# Fitting a nanobody to holo-[acyl-carrier-protein] synthase

A tryptophan in a loop, neighboured by two more in helices, marked the site on holo-[acyl-carrier-protein] synthase from Planctomycetia against which a nanobody was designed. Every structure and change in binding described here was predicted, and none was measured.

Target sequence: MEILGLGTQVMECARVRQLLDEHADAFLRQVYTDREVRFCNAKRQTTEQYTALWAAKEAVFRALGTTWKRGMNWTDVEIFCDPGTPPHATVSGATRELMTARGANHVMLTLAFCRSFATATAIAGRAAGPPVPEDTALDD

Starting nanobody: EVQLVESGGGLVQPGRSLTLSCAASGFDVDENLTGWYRQAPGKQRELVAAIYKEDIEYADSVKGRFTISRDNAKNSIYLQMNSLRPEDTALYYCAALIPRSMESYWGQGTQVTVSS

The two are predicted to dock like this:
């Protein structure tokens, strides 16, 4: 895989706890997909999990050489944390267009958290595509 | 700079209606999460209604009685409150979440008192 960018983000869980307390579902709707909300709400460390997913989204933007901008949504990046597999992300919307324009087709992701902080690191890259269906011959 | 200015609060009898207004500056209401929150004496602040693009959310206690709306030309949001009850008495705040920073901004609040 060719590496095109690297991004990392650290985020305080206390900030996310404050947003949850003040804005509840309104905040969640802005940052997370319905699937991500159900995933986080099923965890004992609920706030820490929300913080980790948000940090992961920012890390992905940074790996693509950008930050959140007008026209993009936090939900363009959806984080999956299945047991026994590395976390991964899908990228959609305007953020996918940016990803494609920069030549990236793959995102690698890791994240971690404790009571006070969450961190994530993302690598944007280009993985080998499927085999070319047939050769293009040069004409004489 | 972000500013939110509420108006339209007052004293009304139960069963009557009232419209709250919130004029916003420093951001566009059609591009940001905006909404109304309220705090009754001795209680925690709670969401009343929020609007983001085409999506609207209401607290269960106000569904069917309150309607949030947005006027992009005036950069304002409104809360139409029908069938008011004494338990709707509270200080009502207009608030916004700016997506880039996820910073929240709050107005000064406007008092609504429903008294029989």

Numbering is sequential along each chain and follows no antibody scheme. All edits were to the binder, and each mutant was compared with the parent sequence, the best design up to that point.

## CDR1 and CDR3 against the helices

Together, E31D, P99L and M102W made the nanobody bind about the same in the model. In CDR3, Pro99 had touched target Gln30 and Trp68 and hydrogen-bonded through the backbone to Trp74. Leu99 instead took over Met102's contacts with target Phe27 and Val31, while Trp102 lay against Gln9, Met11, Arg15 and Trp54. In CDR1, Asp31 reached target Trp68. The exchanges may have cancelled out, and none was kept.

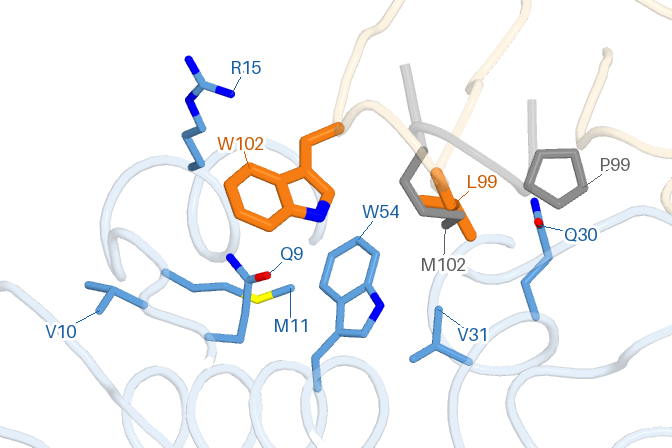
M102W and P99L, with old side chains gray, new ones orange, and target residues including Met11, Val31 and Trp54 blue. Throughout, dashed lines are the polar contacts of just the one model drawn; the text goes by what most predictions agree on, which may be fewer bonds.

L33H left predicted binding on par with the parent sequence. This CDR1 histidine retained leucine's contact with target Ala26 and added Gln30, evidently to little effect, so leucine stayed.

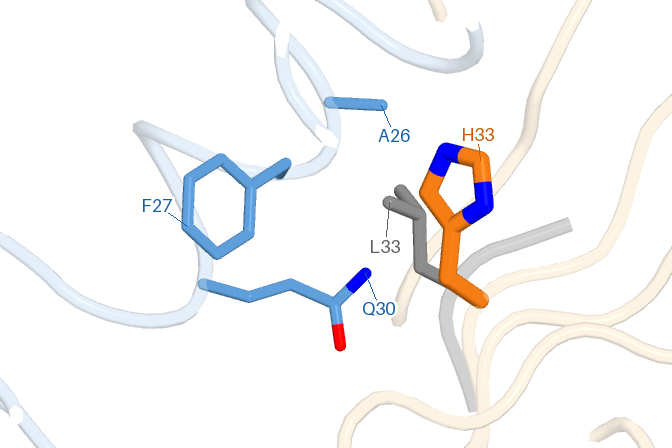
L33H beside target Ala26, Phe27 and Gln30.

The computed effect of M102L with S104A was neutral. Leu102 gave up target Phe27, Gln30 and Val31, kept Trp54 and gained Met11, while Ala104 lacked the hydroxyl that had bonded to target Glu22. A new backbone hydrogen bond between binder Leu33 and target Gln30 may have compensated. The pair was dropped.

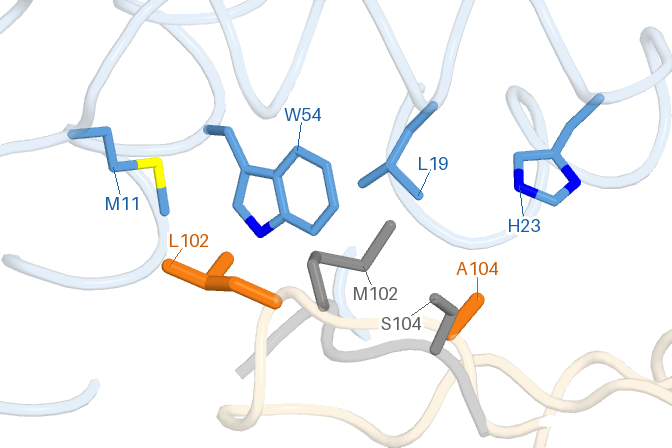
M102L and S104A near target Met11, His23 and Trp54, with the old binder laid onto the new pose.

In silico, the M102Y mutant's affinity improved, and it became the parent sequence. Tyr102 settled against target Met11 and Trp54. Binder Asp30 gained a salt bridge to target Arg70, and binder Leu33 and Lys53 gained hydrogen bonds to target Gln30 and Met72 respectively, although binder Arg100 left target Trp68. Leucine and tryptophan had also reached Met11 and Trp54, so those contacts alone could not explain the gain. Tyrosine's flat ring and polar tip perhaps fitted better.

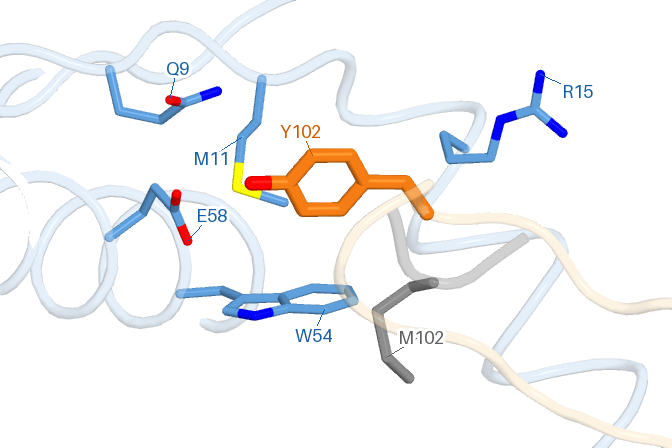
M102Y near target Met11, Trp54 and Glu58, with the old binder laid onto the new pose.

## CDR2, CDR1 and the target's arginines

K53D with I56L made predicted binding far worse and was discarded. In CDR2, Lys53 had hydrogen-bonded to target Asn73 and the Met72 backbone, whereas Ile56 only grazed target Arg29. The mutant could not be placed reliably, leaving its contacts unknown. Replacing a long, positive hydrogen-bond donor with a short acid was the likelier cause, though it was not tested alone.

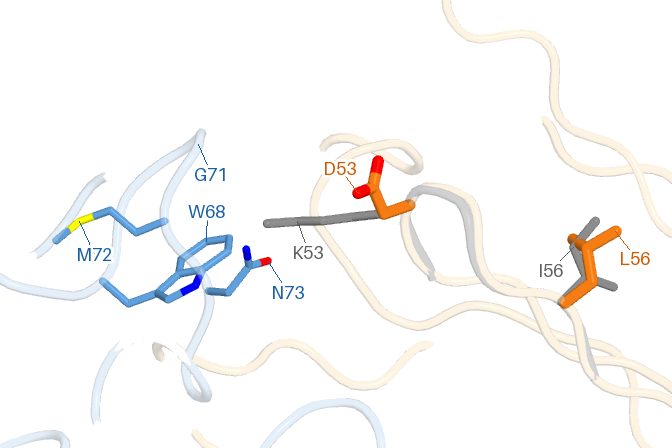
K53D and I56L laid onto the earlier pose, with target Trp68, Met72 and Asn73.

In modelled binding, D55E was level with the parent sequence. Asp55 had by then only brushed target Arg29, and the longer glutamate formed a salt bridge with it. Such bridges often barely repay the cost of shedding water and fixing flexible side chains, which may have applied here. Aspartate remained.

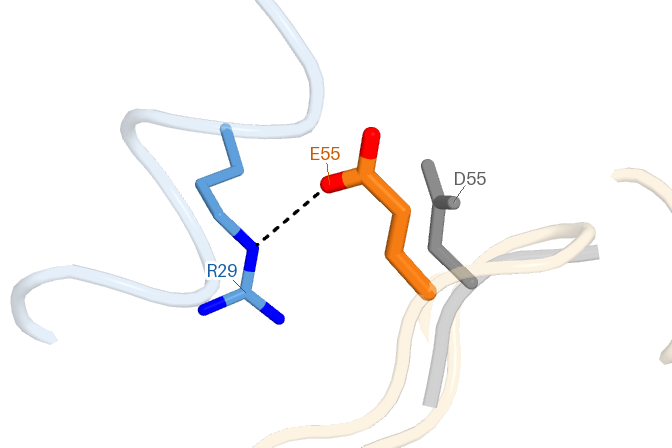
D55E beside target Arg29.

The predicted effect of D28F with Y52F was favorable, and both were carried forward. Phe28 in CDR1 replaced a salt bridge to target Arg70 with packing against it, while Phe52 in CDR2 kept target Gln30 and added Arg29. Arginine's flat guanidinium group and aliphatic stem make good surfaces for a ring, which may explain the gain. Binder Arg100 also engaged target Glu58, Trp68 and Trp74. Neither edit could be credited separately.

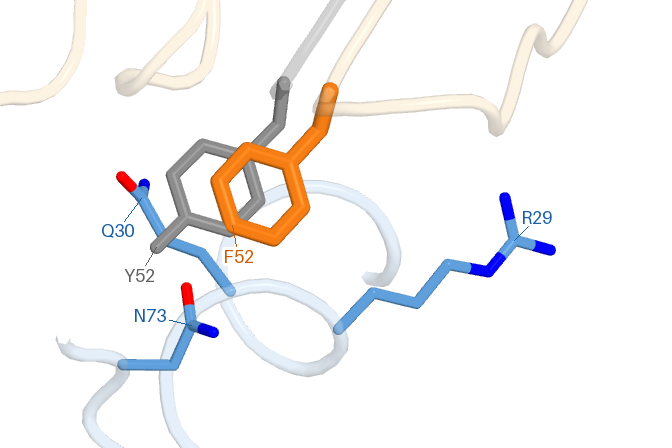
Y52F with target Arg29, Gln30 and Asn73.

## The target loop and its neighbouring tryptophans

The E31V mutant's computed affinity declined, so glutamate stayed. Binder Glu31 had lain along target Arg70, paired with its charge and hydrogen-bonded to the Gly71 backbone. Valine preserved only the packing, suggesting that the polar interactions mattered.

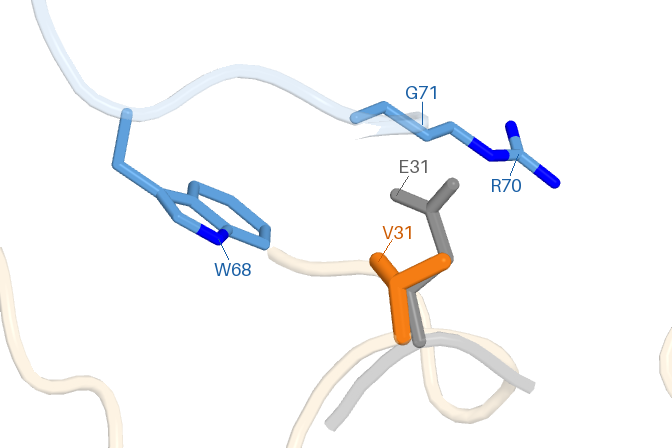
E31V with target Trp68, Arg70 and Gly71.

R100K made the nanobody bind worse in the model and was set aside. Arg100 had combined a salt bridge to target Glu58 with packing on Trp68 and Trp74, but lysine merely skimmed target Thr67. Positive charge was apparently insufficient without the planar group that lets arginine lie against aromatic rings.

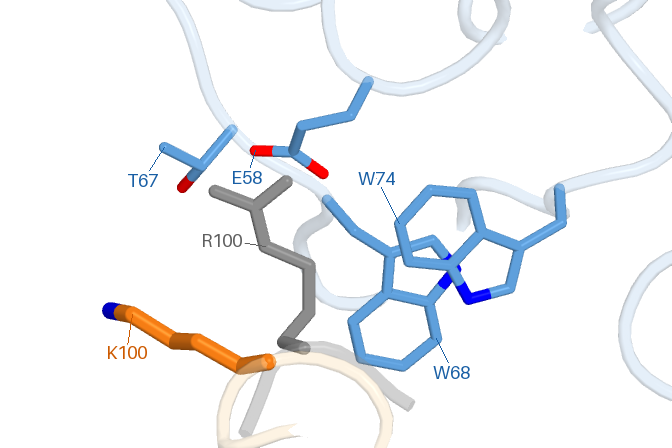
R100K with target Glu58, Thr67, Trp68 and Trp74.

N32H, K53D and P99A together gave a mutant predicted to be far inferior to the parent sequence, and none was retained. His32, like the asparagine before it, scarcely met target Gln30. Asp53 lost the hydrogen bond to target Asn73, and Ala99 kept proline's target partners except Val31. Binder Phe28, Glu31 and Leu33 also lost interactions. Suspicion again fell on K53D, without proof.

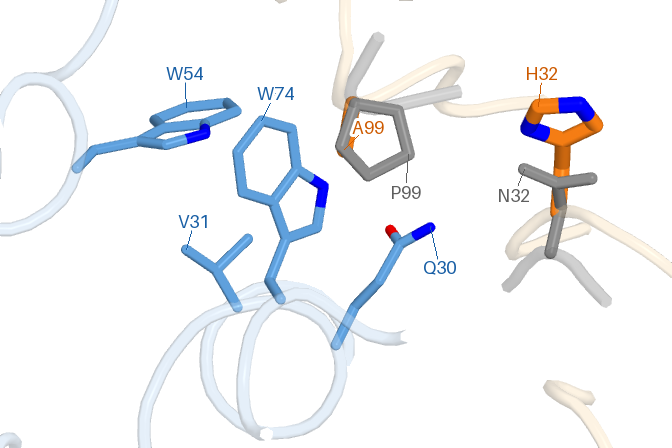
P99A and N32H with target Gln30, Val31, Trp54 and Trp74.

The modelled effect of E31D with P99L was detrimental, and the parent sequence stood. The shorter Asp31 kept the salt bridge to target Arg70 but lost the packing there and the bond to Gly71. Leu99 gained target Phe27 while leaving Gln30, Val31 and Trp74, and binder Arg100 lost its bridge to target Glu58. These edits had been neutral alongside M102W, perhaps because Glu31 and Arg100 then had less to lose.

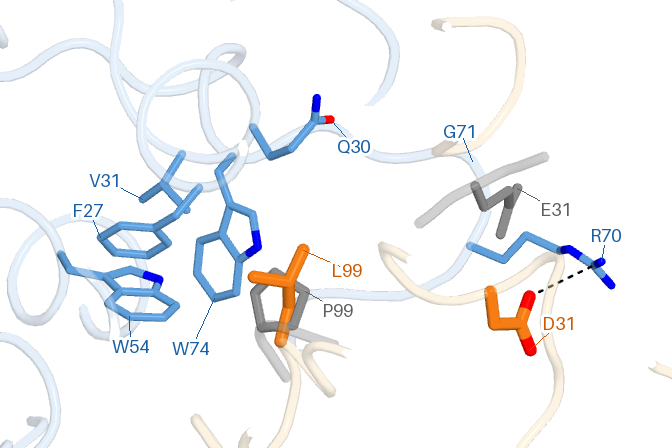
P99L and E31D with target Phe27, Trp54, Arg70 and Gly71.

## The helical face and its borders

In silico, the L97D mutant's affinity fell steeply, and the edit was rejected. Leu97 in CDR3 had nestled against target Leu19, His23 and Phe27, with a backbone hydrogen bond to Gln30. No dependable binding arrangement emerged for the mutant. Burying a carboxylate in this largely nonpolar patch was probably too costly.

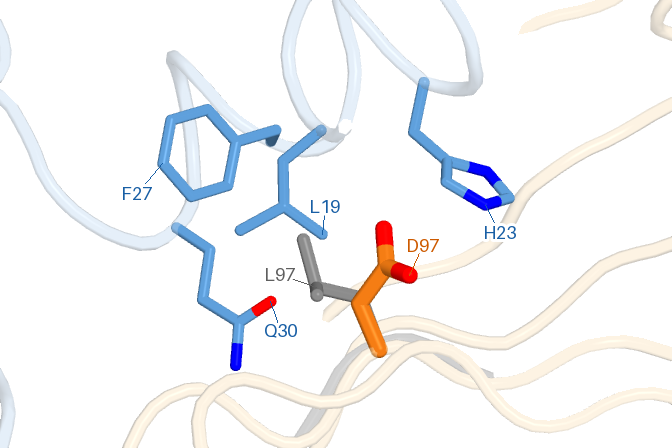
L97D with target Leu19, His23, Phe27 and Gln30.

E57F with S104T made predicted binding better, and both entered the parent sequence. Glu57 in CDR2 had formed a salt bridge with target Arg29 but sat near the similarly charged Asp25. Phenylalanine removed that likely repulsion and covered target Asp25, Ala26 and Arg29, while binder Asp55 took up the bridge. Thr104 preserved serine's hydrogen bonds to target Glu22 and His23. The contacts changed mainly around position 57, although the edits were not separated.

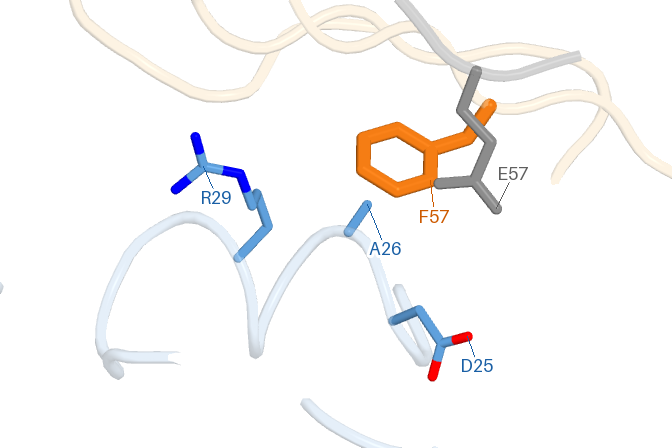
E57F with target Asp25, Ala26 and Arg29.

F28E with T104Q left the binder far below the parent sequence in expected affinity, and both were discarded. Glu28 hardly reached target Arg70, where the ring had packed, despite its complementary charge. Gln104 held target His23 but lost the hydrogen bond to Glu22, which paired with binder Arg45 instead. Either loss could have contributed.

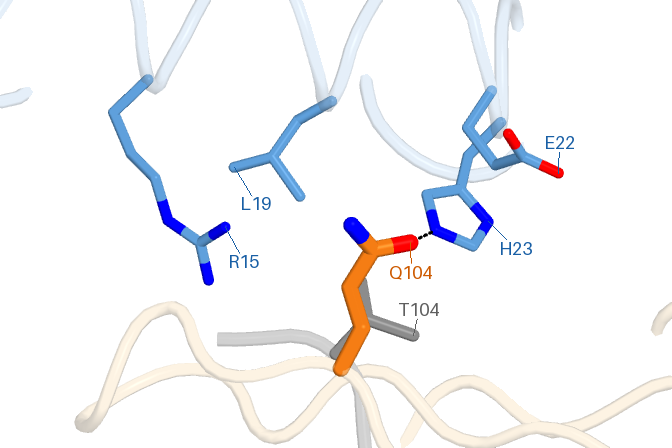
T104Q with target Arg15, Leu19, Glu22 and His23.

The computed effect of F52Y, I56L and P99A was favorable, and all were kept. Tyr52 lay on target Arg29 and Gln30 as phenylalanine had, and position 56 still made no lasting contact. Ala99 exchanged target Gln30, Trp54 and Trp74 for Trp68, while binder Tyr102 gained target Trp74. Removing proline may have let CDR3 resettle, but the contacts did not single out a cause.

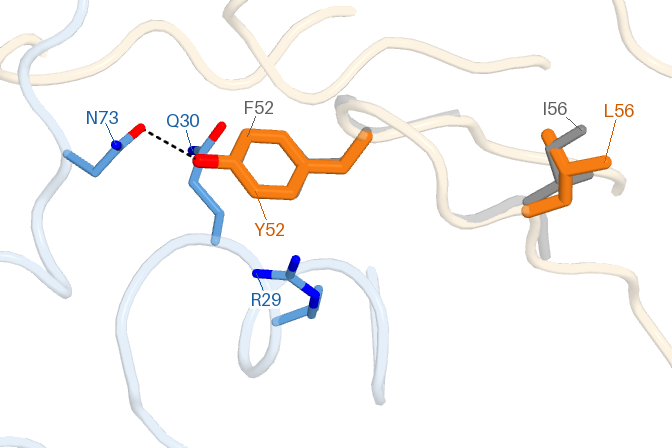
F52Y and I56L with target Arg29, Gln30 and Asn73.

## The whole interface

This last mutant was the best design overall, with a confidently modelled interface and far better predicted binding than the start. It carried D28F, I56L, E57F, P99A, M102Y and S104T, with position 52 back at tyrosine.

Final nanobody: EVQLVESGGGLVQPGRSLTLSCAASGFFVDENLTGWYRQAPGKQRELVAAIYKEDLFYADSVKGRFTISRDNAKNSIYLQMNSLRPEDTALYYCAALIARSYETYWGQGTQVTVSS

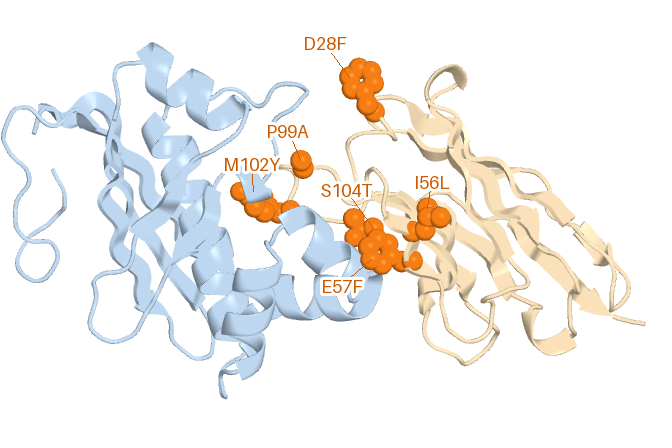
The final complex, with the target pale blue, the binder pale orange and side chains that differ from the start as orange spheres.

In CDR3, the predictions favored hydrophobic Leu97 against target Leu19, His23 and Phe27, and Arg100 against target Glu58, Trp68 and Trp74. They preferred tyrosine at binder position 102, which finally packed among target Met11, Trp54 and Trp74 and hydrogen-bonded to Glu58. Alanine was accommodated at 99, and a small hydroxyl side chain at 104 suited target Glu22 and His23.

In the other loops, the favored designs placed rings at binder positions 28, 52 and 57 against target Arg70 or Arg29, Glu31 within reach of target Arg70 and Gly71, and Lys53 beside target Asn73. The predictions disfavored aspartate at binder position 97, lysine at 100 and valine at 31. On the less direct evidence of combined edits, they also argued against aspartate at 53, E31D with P99L, and F28E with T104Q.